The nanobody in these trials covered a surface of strands, loops and a short helical stretch on a bacterial DUF6985 domain-containing protein. That surface mixed aromatic and aliphatic side chains with lysines and acidic residues.

Target sequence: MKMNRKINDSIFGEMEYKFGWFKKEILNLWGNEYEVIIKALTYNENNITEAQRDSYLKLKNNINEISDKSLDFLKDYIVKNYKEKIERKEIFKLVFPKMILFKQNGDFGILCDTSLDEENGFVIIISPKYEVGIQDIFL

Starting binder: QVQLVESGGGLVRTGGSLRLSCAASGSIRRADLWKWYRQAPGLQREWIATITARGNVDYASSVEGRFTGSRENEETVYLYLNNLEPEDTAVYYCEVARLARMESYWGQGTQVTVSS

This is the structural model for those sequences.
Amino acid sequence: MKMNRKINDSIFGEMEYKFGWFKKEILNLWGNEYEVIIKALTYNENNITEAQRDSYLKLKNNINEISDKSLDFLKDYIVKNYKEKIERKEIFKLVFPKMILFKQNGDFGILCDTSLDEENGFVIIISPKYEVGIQDIFL
Amino acid sequence: QVQLVESGGGLVRTGGSLRLSCAASGSIRRADLWKWYRQAPGLQREWIATITARGNVDYASSVEGRFTGSRENEETVYLYLNNLEPEDTAVYYCEVARLARMESYWGQGTQVTVSS
Repeated sequence: MKMNRKINDSIFGEMEYKFGWFKKEILNLWGNEYEVIIKALTYNENNITEAQRDSYLKLKNNINEISDKSLDFLKDYIVKNYKEKIERKEIFKLVFPKMILFKQNGDFGILCDTSLDEENGFVIIISPKYEVGIQDIFL
Repeated sequence: QVQLVESGGGLVRTGGSLRLSCAASGSIRRADLWKWYRQAPGLQREWIATITARGNVDYASSVEGRFTGSRENEETVYLYLNNLEPEDTAVYYCEVARLARMESYWGQGTQVTVSS
């Protein structure tokens, strides 16, 4: 497999292959701009699925709602699991979106680094339902 | 540095079985996915199986029912090869990935040779 394989997908646009198809994109989340990796996960090299394409459009068409809800769920998770009351504006100092991961069935979530759990990181699952946890719950 | 070491390959007769292992050394603390591949001489590398952190396994249709993948722990996965045929002769590789960091690591491979 060539490390530099590229495709031009009808919905995702230009992507490269590295453990799935990926590209970089700037997204507005939580009042900030983040450069994130958009990743369509594949278990072999060949297929972005229609479910993944549909979910990417859902992300793009609903980015404001997703941004607001993901932040609310993240705040609730932190309060419950770290016993700290944190204002919304303080969350982005602790949690950093790095990747939007799209699974073959169209489920997707925001993978984040965090100083609260550097080993495991967080995921904010958007589909099938909003849920926050360590990244392993989505993988 | 992280190294992956495949082992368990060898020479077996048609119909035989082998257990391959892929073990991480060094500082891999948490991996998200393991994949098994094989490459016969002159052919492209072929995906065989993917093992998730939770231990779920997906297989290529060419090996489903004959090969079984499993996760032993955070650092080691196995691939059980059953009912081997000469066409299964190849170097078998594993790859491990940490998806959010865009990191992956490959082993050097272990040779499986299936004789008549």

Residues are numbered sequentially along each chain, not by an antibody scheme. All structures and binding effects here were computed rather than measured, and may be mistaken. Each trial changed the current lead, initially the starting binder.

## Trial 1: T50S

With T50S in CDR2, the binder was predicted to hold the target about as strongly as before. Threonine had rested against target Y43. Serine kept that contact and hydrogen-bonded to the tyrosine's backbone, suggesting that threonine's methyl group was dispensable. The swap was not kept.

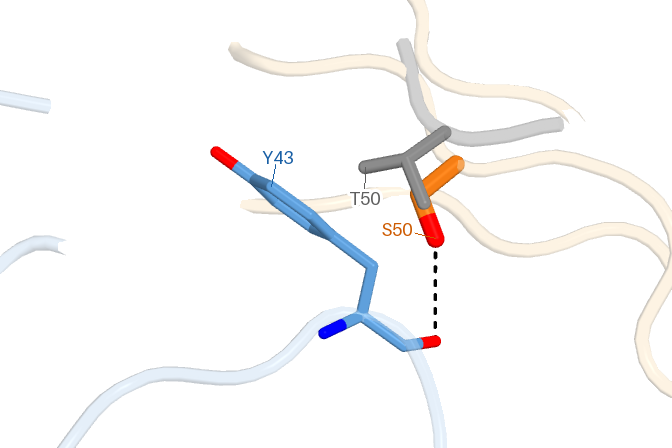
T50S beside target Y43, with the old side chain in gray, the new one in orange and target residues in blue. In every panel, a dashed line is a polar contact in that particular model; the text counts only contacts that most of the models share.

## Trial 2: S104R

S104R in CDR3 was expected to lower affinity and was dropped. Serine had sat against target F19, whereas the arginine variant could not be placed reliably. A long, charged side chain may fit poorly beside that ring and the neighboring target K18.

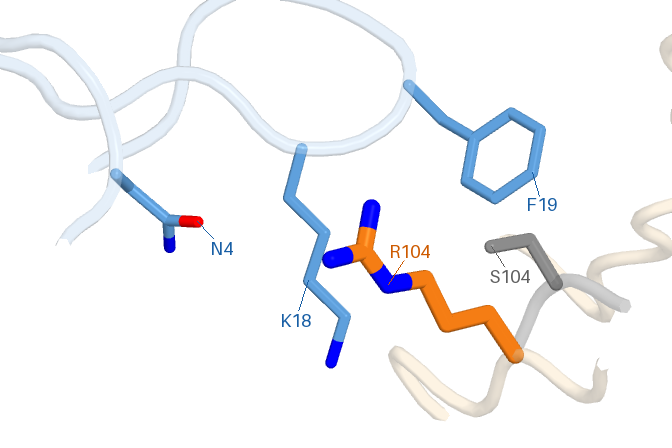
S104R with target N4, K18 and F19.

## Trial 3: E95Y

Once E95Y was made in CDR3, the modelled binder held the target more loosely. Glutamate had also touched target F19. Tyrosine might seem a natural partner for that ring, but the variant had no dependable placement, perhaps because of its bulk. Glutamate stayed.

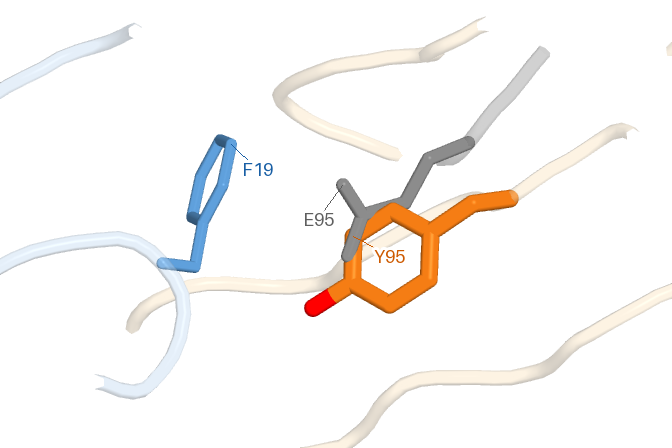
E95Y with target F19.

## Trial 4: R30K

Next to the current lead, the CDR1 variant R30K was predicted to bind about equally well. Like arginine, lysine formed a salt bridge with target D136 and a hydrogen bond to target N120, while its packing shifted from D136 to target E119 and N120. Either positive side chain apparently suited this acidic patch, and arginine was retained.

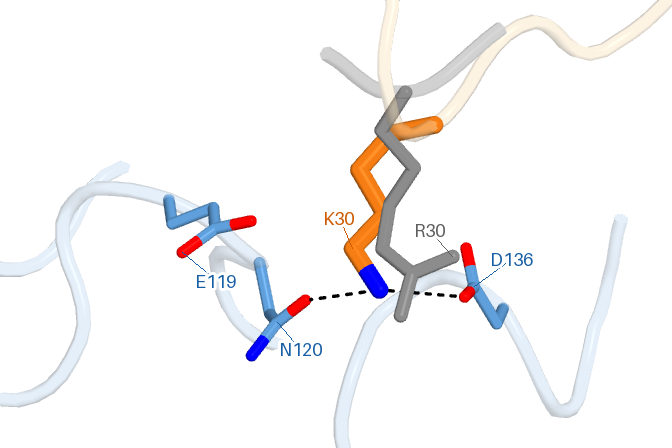
R30K with target E119, N120 and D136.

## Trial 5: L33F

In computed binding, L33F in CDR1 was a step backward. Leucine had leaned on target Y43, and the phenylalanine variant gave no trustworthy pose to explain the loss. The larger ring may have been hard to accommodate in this version of the binder, so it was set aside.

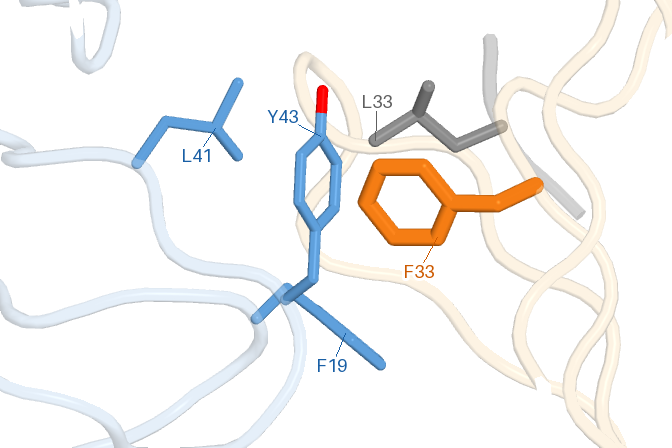
L33F with target F19, L41 and Y43.

## Trial 6: R29H

Edited by R29H in CDR1, the binder was predicted to bind about as strongly. Arginine's salt bridge with target E119 vanished, and histidine only grazed that residue. Binder L33 and L99 meanwhile reached target L41 and L101, respectively. The bridge was either dispensable or compensated for, and the current lead stood.

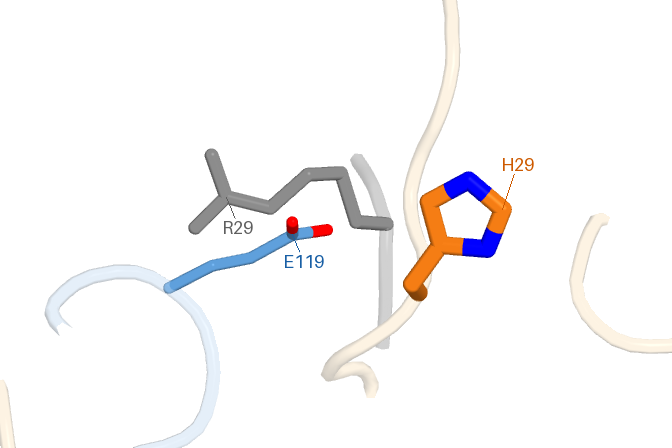
R29H with target E119, the old binder overlaid on the new pose.

## Trial 7: D58Y

D58Y in CDR2 was expected to raise affinity. Aspartate had hardly reached target Y43, but tyrosine settled against it, plausibly because a broad ring offers more surface than a short acid. Binder K35 gained a hydrogen bond to target Y17, binder T50 gained one to the backbone of target Y43, and binder W47 met target E45. Although binder R30 lost its bond to target N120, this variant became the current lead.

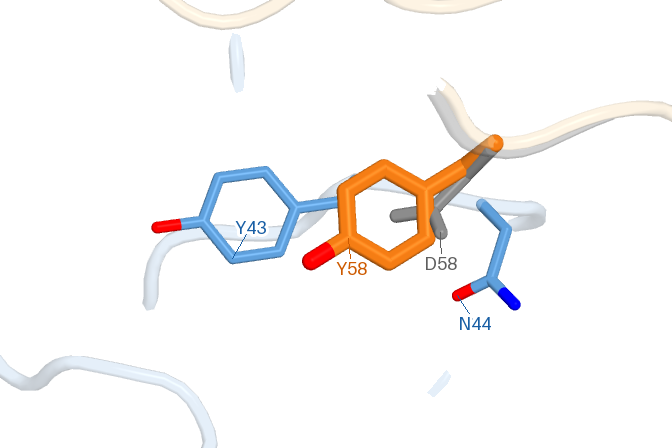
D58Y with target Y43 and N44, the old binder overlaid on the new pose.

## Trial 8: R30L and L99F

Once R30L in CDR1 and L99F in CDR3 were combined, the binder was predicted to bind far more loosely. Arginine had bridged to target D136 and hydrogen-bonded to target Q135 and the E119 backbone, which a leucine side chain cannot do. Binder L99 had nestled against target F19 and L41, where a ring might be crowded. The pose became uncertain and neither swap could be blamed alone. Both were discarded.

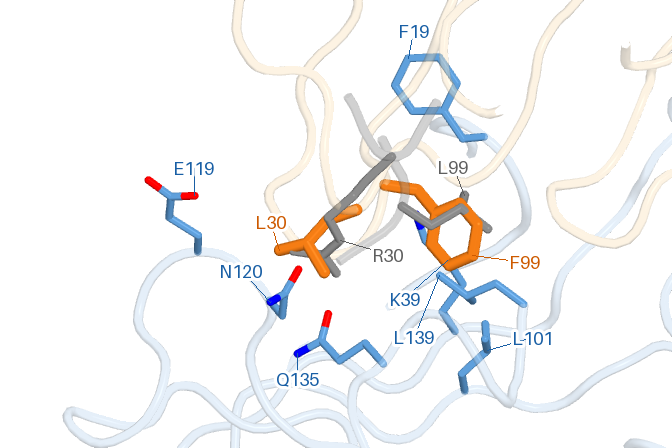
R30L and L99F with target residues including F19, L101, E119, N120 and Q135.

## Trial 9: Y58F, L99K and A100E

Next to the current lead, the variant with Y58F in CDR2 and L99K and A100E in CDR3 bound far worse in the model. It removed a hydroxyl from the ring touching target Y43. It also put charges where leucine had met target F19 and L41 and where alanine had brushed target M99, L111 and Q135. Burying charge among mostly greasy residues was a plausible cost, but no reliable pose emerged and the effects could not be separated. None was kept.

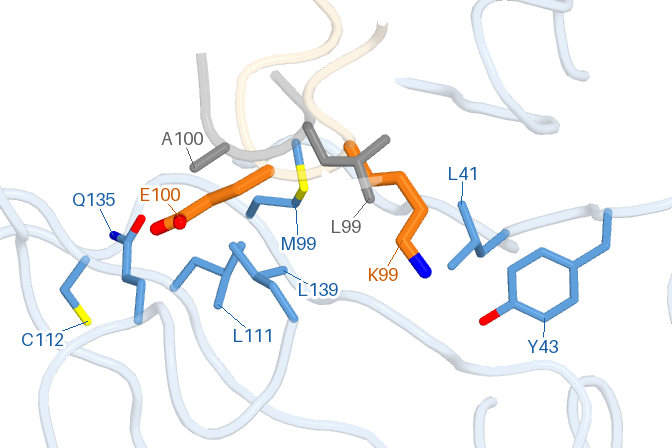
L99K and A100E with target residues including L41, M99, L111 and Q135, the variant overlaid on the earlier pose.

## Trial 10: A53P and M102Q

In predicted binding, A53P in CDR2 with M102Q in CDR3 improved on the current lead. Alanine had made no lasting contact, while proline lay against target L139. Glutamine preserved methionine's backbone hydrogen bond to target K18 and its packing with K18 and I37. It gave up target F22 and M99, but its amide hydrogen-bonded to target K39, which methionine had merely touched. Either swap could have supplied the gain, and both were carried forward.

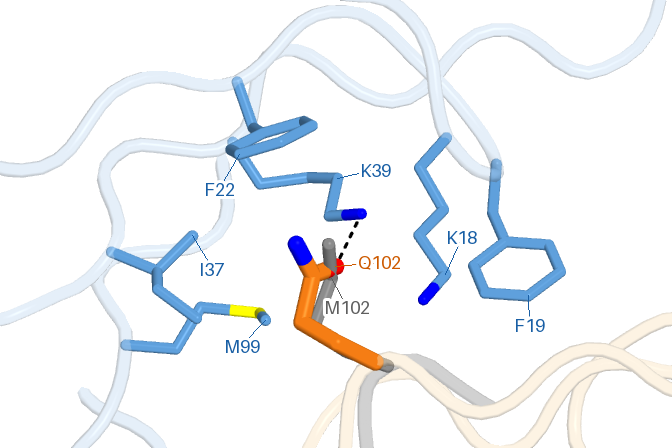
M102Q with target K18, F19, F22, I37, K39 and M99.

## Trial 11: L99I

With L99I in CDR3, the binder was predicted to bind more strongly. Isoleucine kept leucine's contacts with target L41 and L101 but traded target F19 for L139, suggesting that its branching fitted this hydrophobic patch better. Binder R29 also gained a salt bridge with target D136, a hydrogen bond to the target E119 backbone and contact with target N120. The swap joined the current lead.

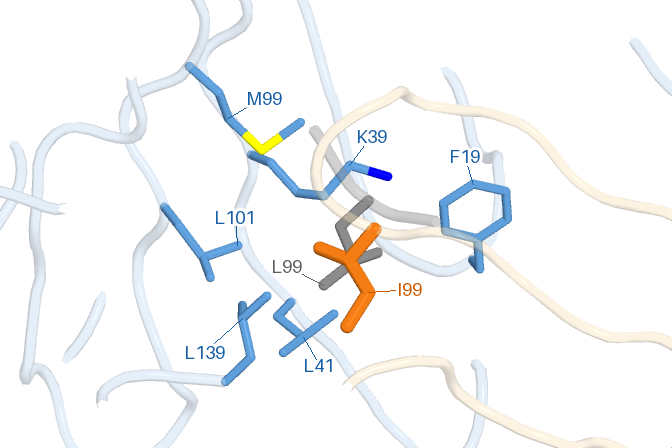
L99I with target F19, K39, L41, M99, L101 and L139.

## Trial 12: P53R

P53R in CDR2 was expected to leave affinity roughly intact. Proline's contact with target L139 disappeared, and arginine only skimmed target D136 despite their opposite charges. Binder R29 switched its salt bridge from target D136 to E119. Position 53 seemed tolerant, and proline remained.

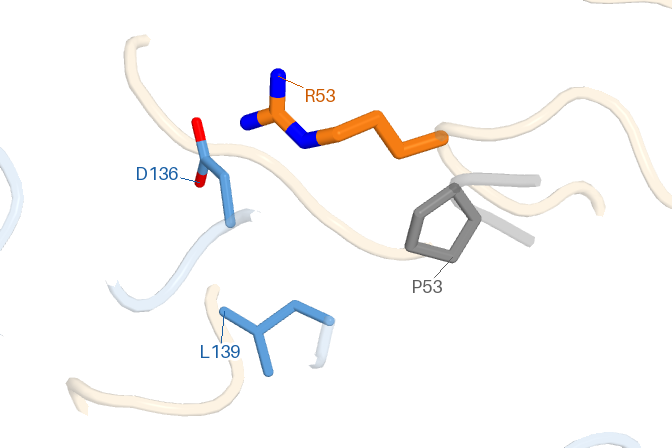
P53R with target D136 and L139.

## Trial 13: A100V

Once A100V was made in CDR3, the modelled binder bound much as before. Alanine had only brushed the target, whereas valine pressed against target K98 and L111. Contacts shifted elsewhere too, including the loss of binder R29's bridge to target D136, which may have offset the closer packing. The current lead was unchanged.

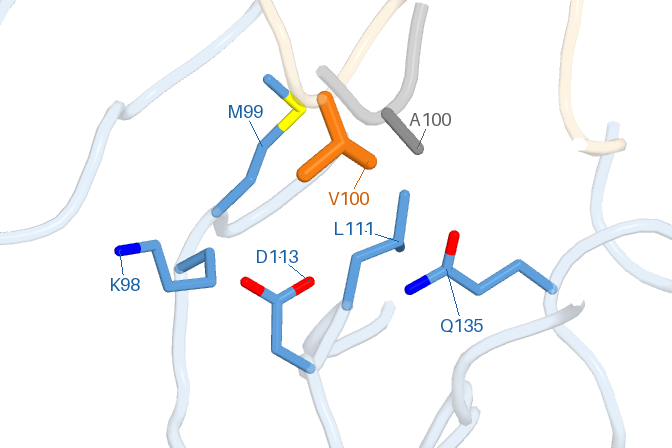
A100V with target K98, M99, L111, D113 and Q135.

## Trial 14: T50L

Next to the current lead, the CDR2 variant T50L was predicted to bind far worse and was dropped. Leucine still touched target Y43 but could not make threonine's hydrogen bond to its backbone. Binder Y58 lost target Y43, binder W47 lost target E45, and binder R29 lost its bridge to target D136. Since serine had been tolerated, this site probably needed a small side chain, a hydroxyl or both.

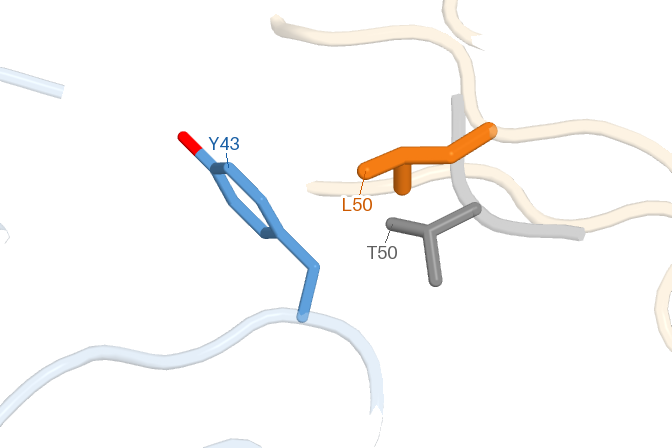
T50L with target Y43.

## Trial 15: L33F, A97V and A100V

In computed binding, L33F in CDR1 with A97V and A100V in CDR3 was an improvement, and all three were adopted. Phenylalanine extended leucine's contact with target Y43 to L41 and L139. V97 touched target F19 as alanine had, and V100 again met target K98 and L111.

Alone, L33F had been unfavorable in the starting binder, A100V had been neutral, and A97V was never tested. The ring's fit may have depended on its neighbors, but no single swap could be credited.

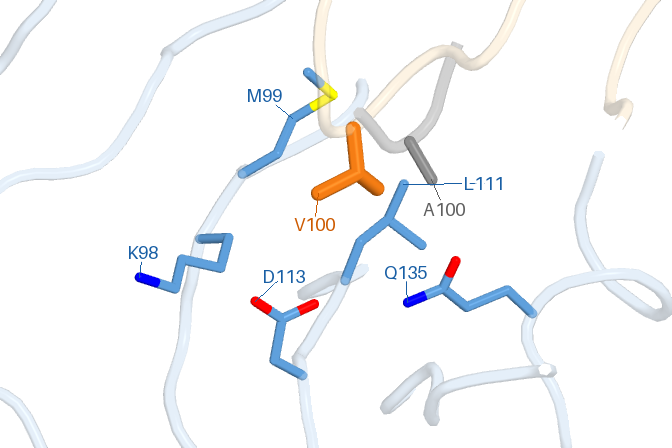
A100V with target K98, M99, L111, D113 and Q135.

## What the target wanted

The best design carried L33F, A53P, D58Y, A97V, L99I, A100V and M102Q. It was predicted to bind far better than the starting binder, with a confidently modelled interface.

Final binder: QVQLVESGGGLVRTGGSLRLSCAASGSIRRADFWKWYRQAPGLQREWIATITPRGNVYYASSVEGRFTGSRENEETVYLYLNNLEPEDTAVYYCEVVRIVRQESYWGQGTQVTVSS

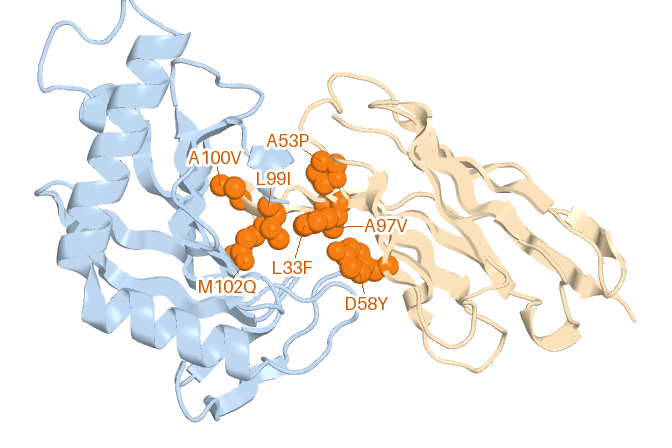
The final complex, with the target in pale blue, the binder in pale orange and the changed side chains as orange spheres.

The predictions favored surrounding target Y43 with binder W47, an aromatic ring at 58 and a small hydroxyl-bearing residue at 50. They favored isoleucine at binder position 99, facing the hydrophobic patch around target L139. Phenylalanine at 33 and valines at 97 and 100 were favored as a group on the matured binder. Glutamine at 102, bonding to target K18 and K39, was favored together with proline at 53.

Near the target's acidic loop, binder position 30 accepted either arginine or lysine, and position 29 tolerated histidine. Binder R101 formed a salt bridge with target D113 in the final model but was never varied.

The predictions argued against leucine at binder position 50, and against tyrosine at 95 or arginine at 104 beside target F19. Less certainly, because these came in combinations, they discouraged leucine at 30, a ring or positive charge at 99, and an acid at 100. Overall, they favored snug nonpolar packing with nearby hydrogen bonds preserved.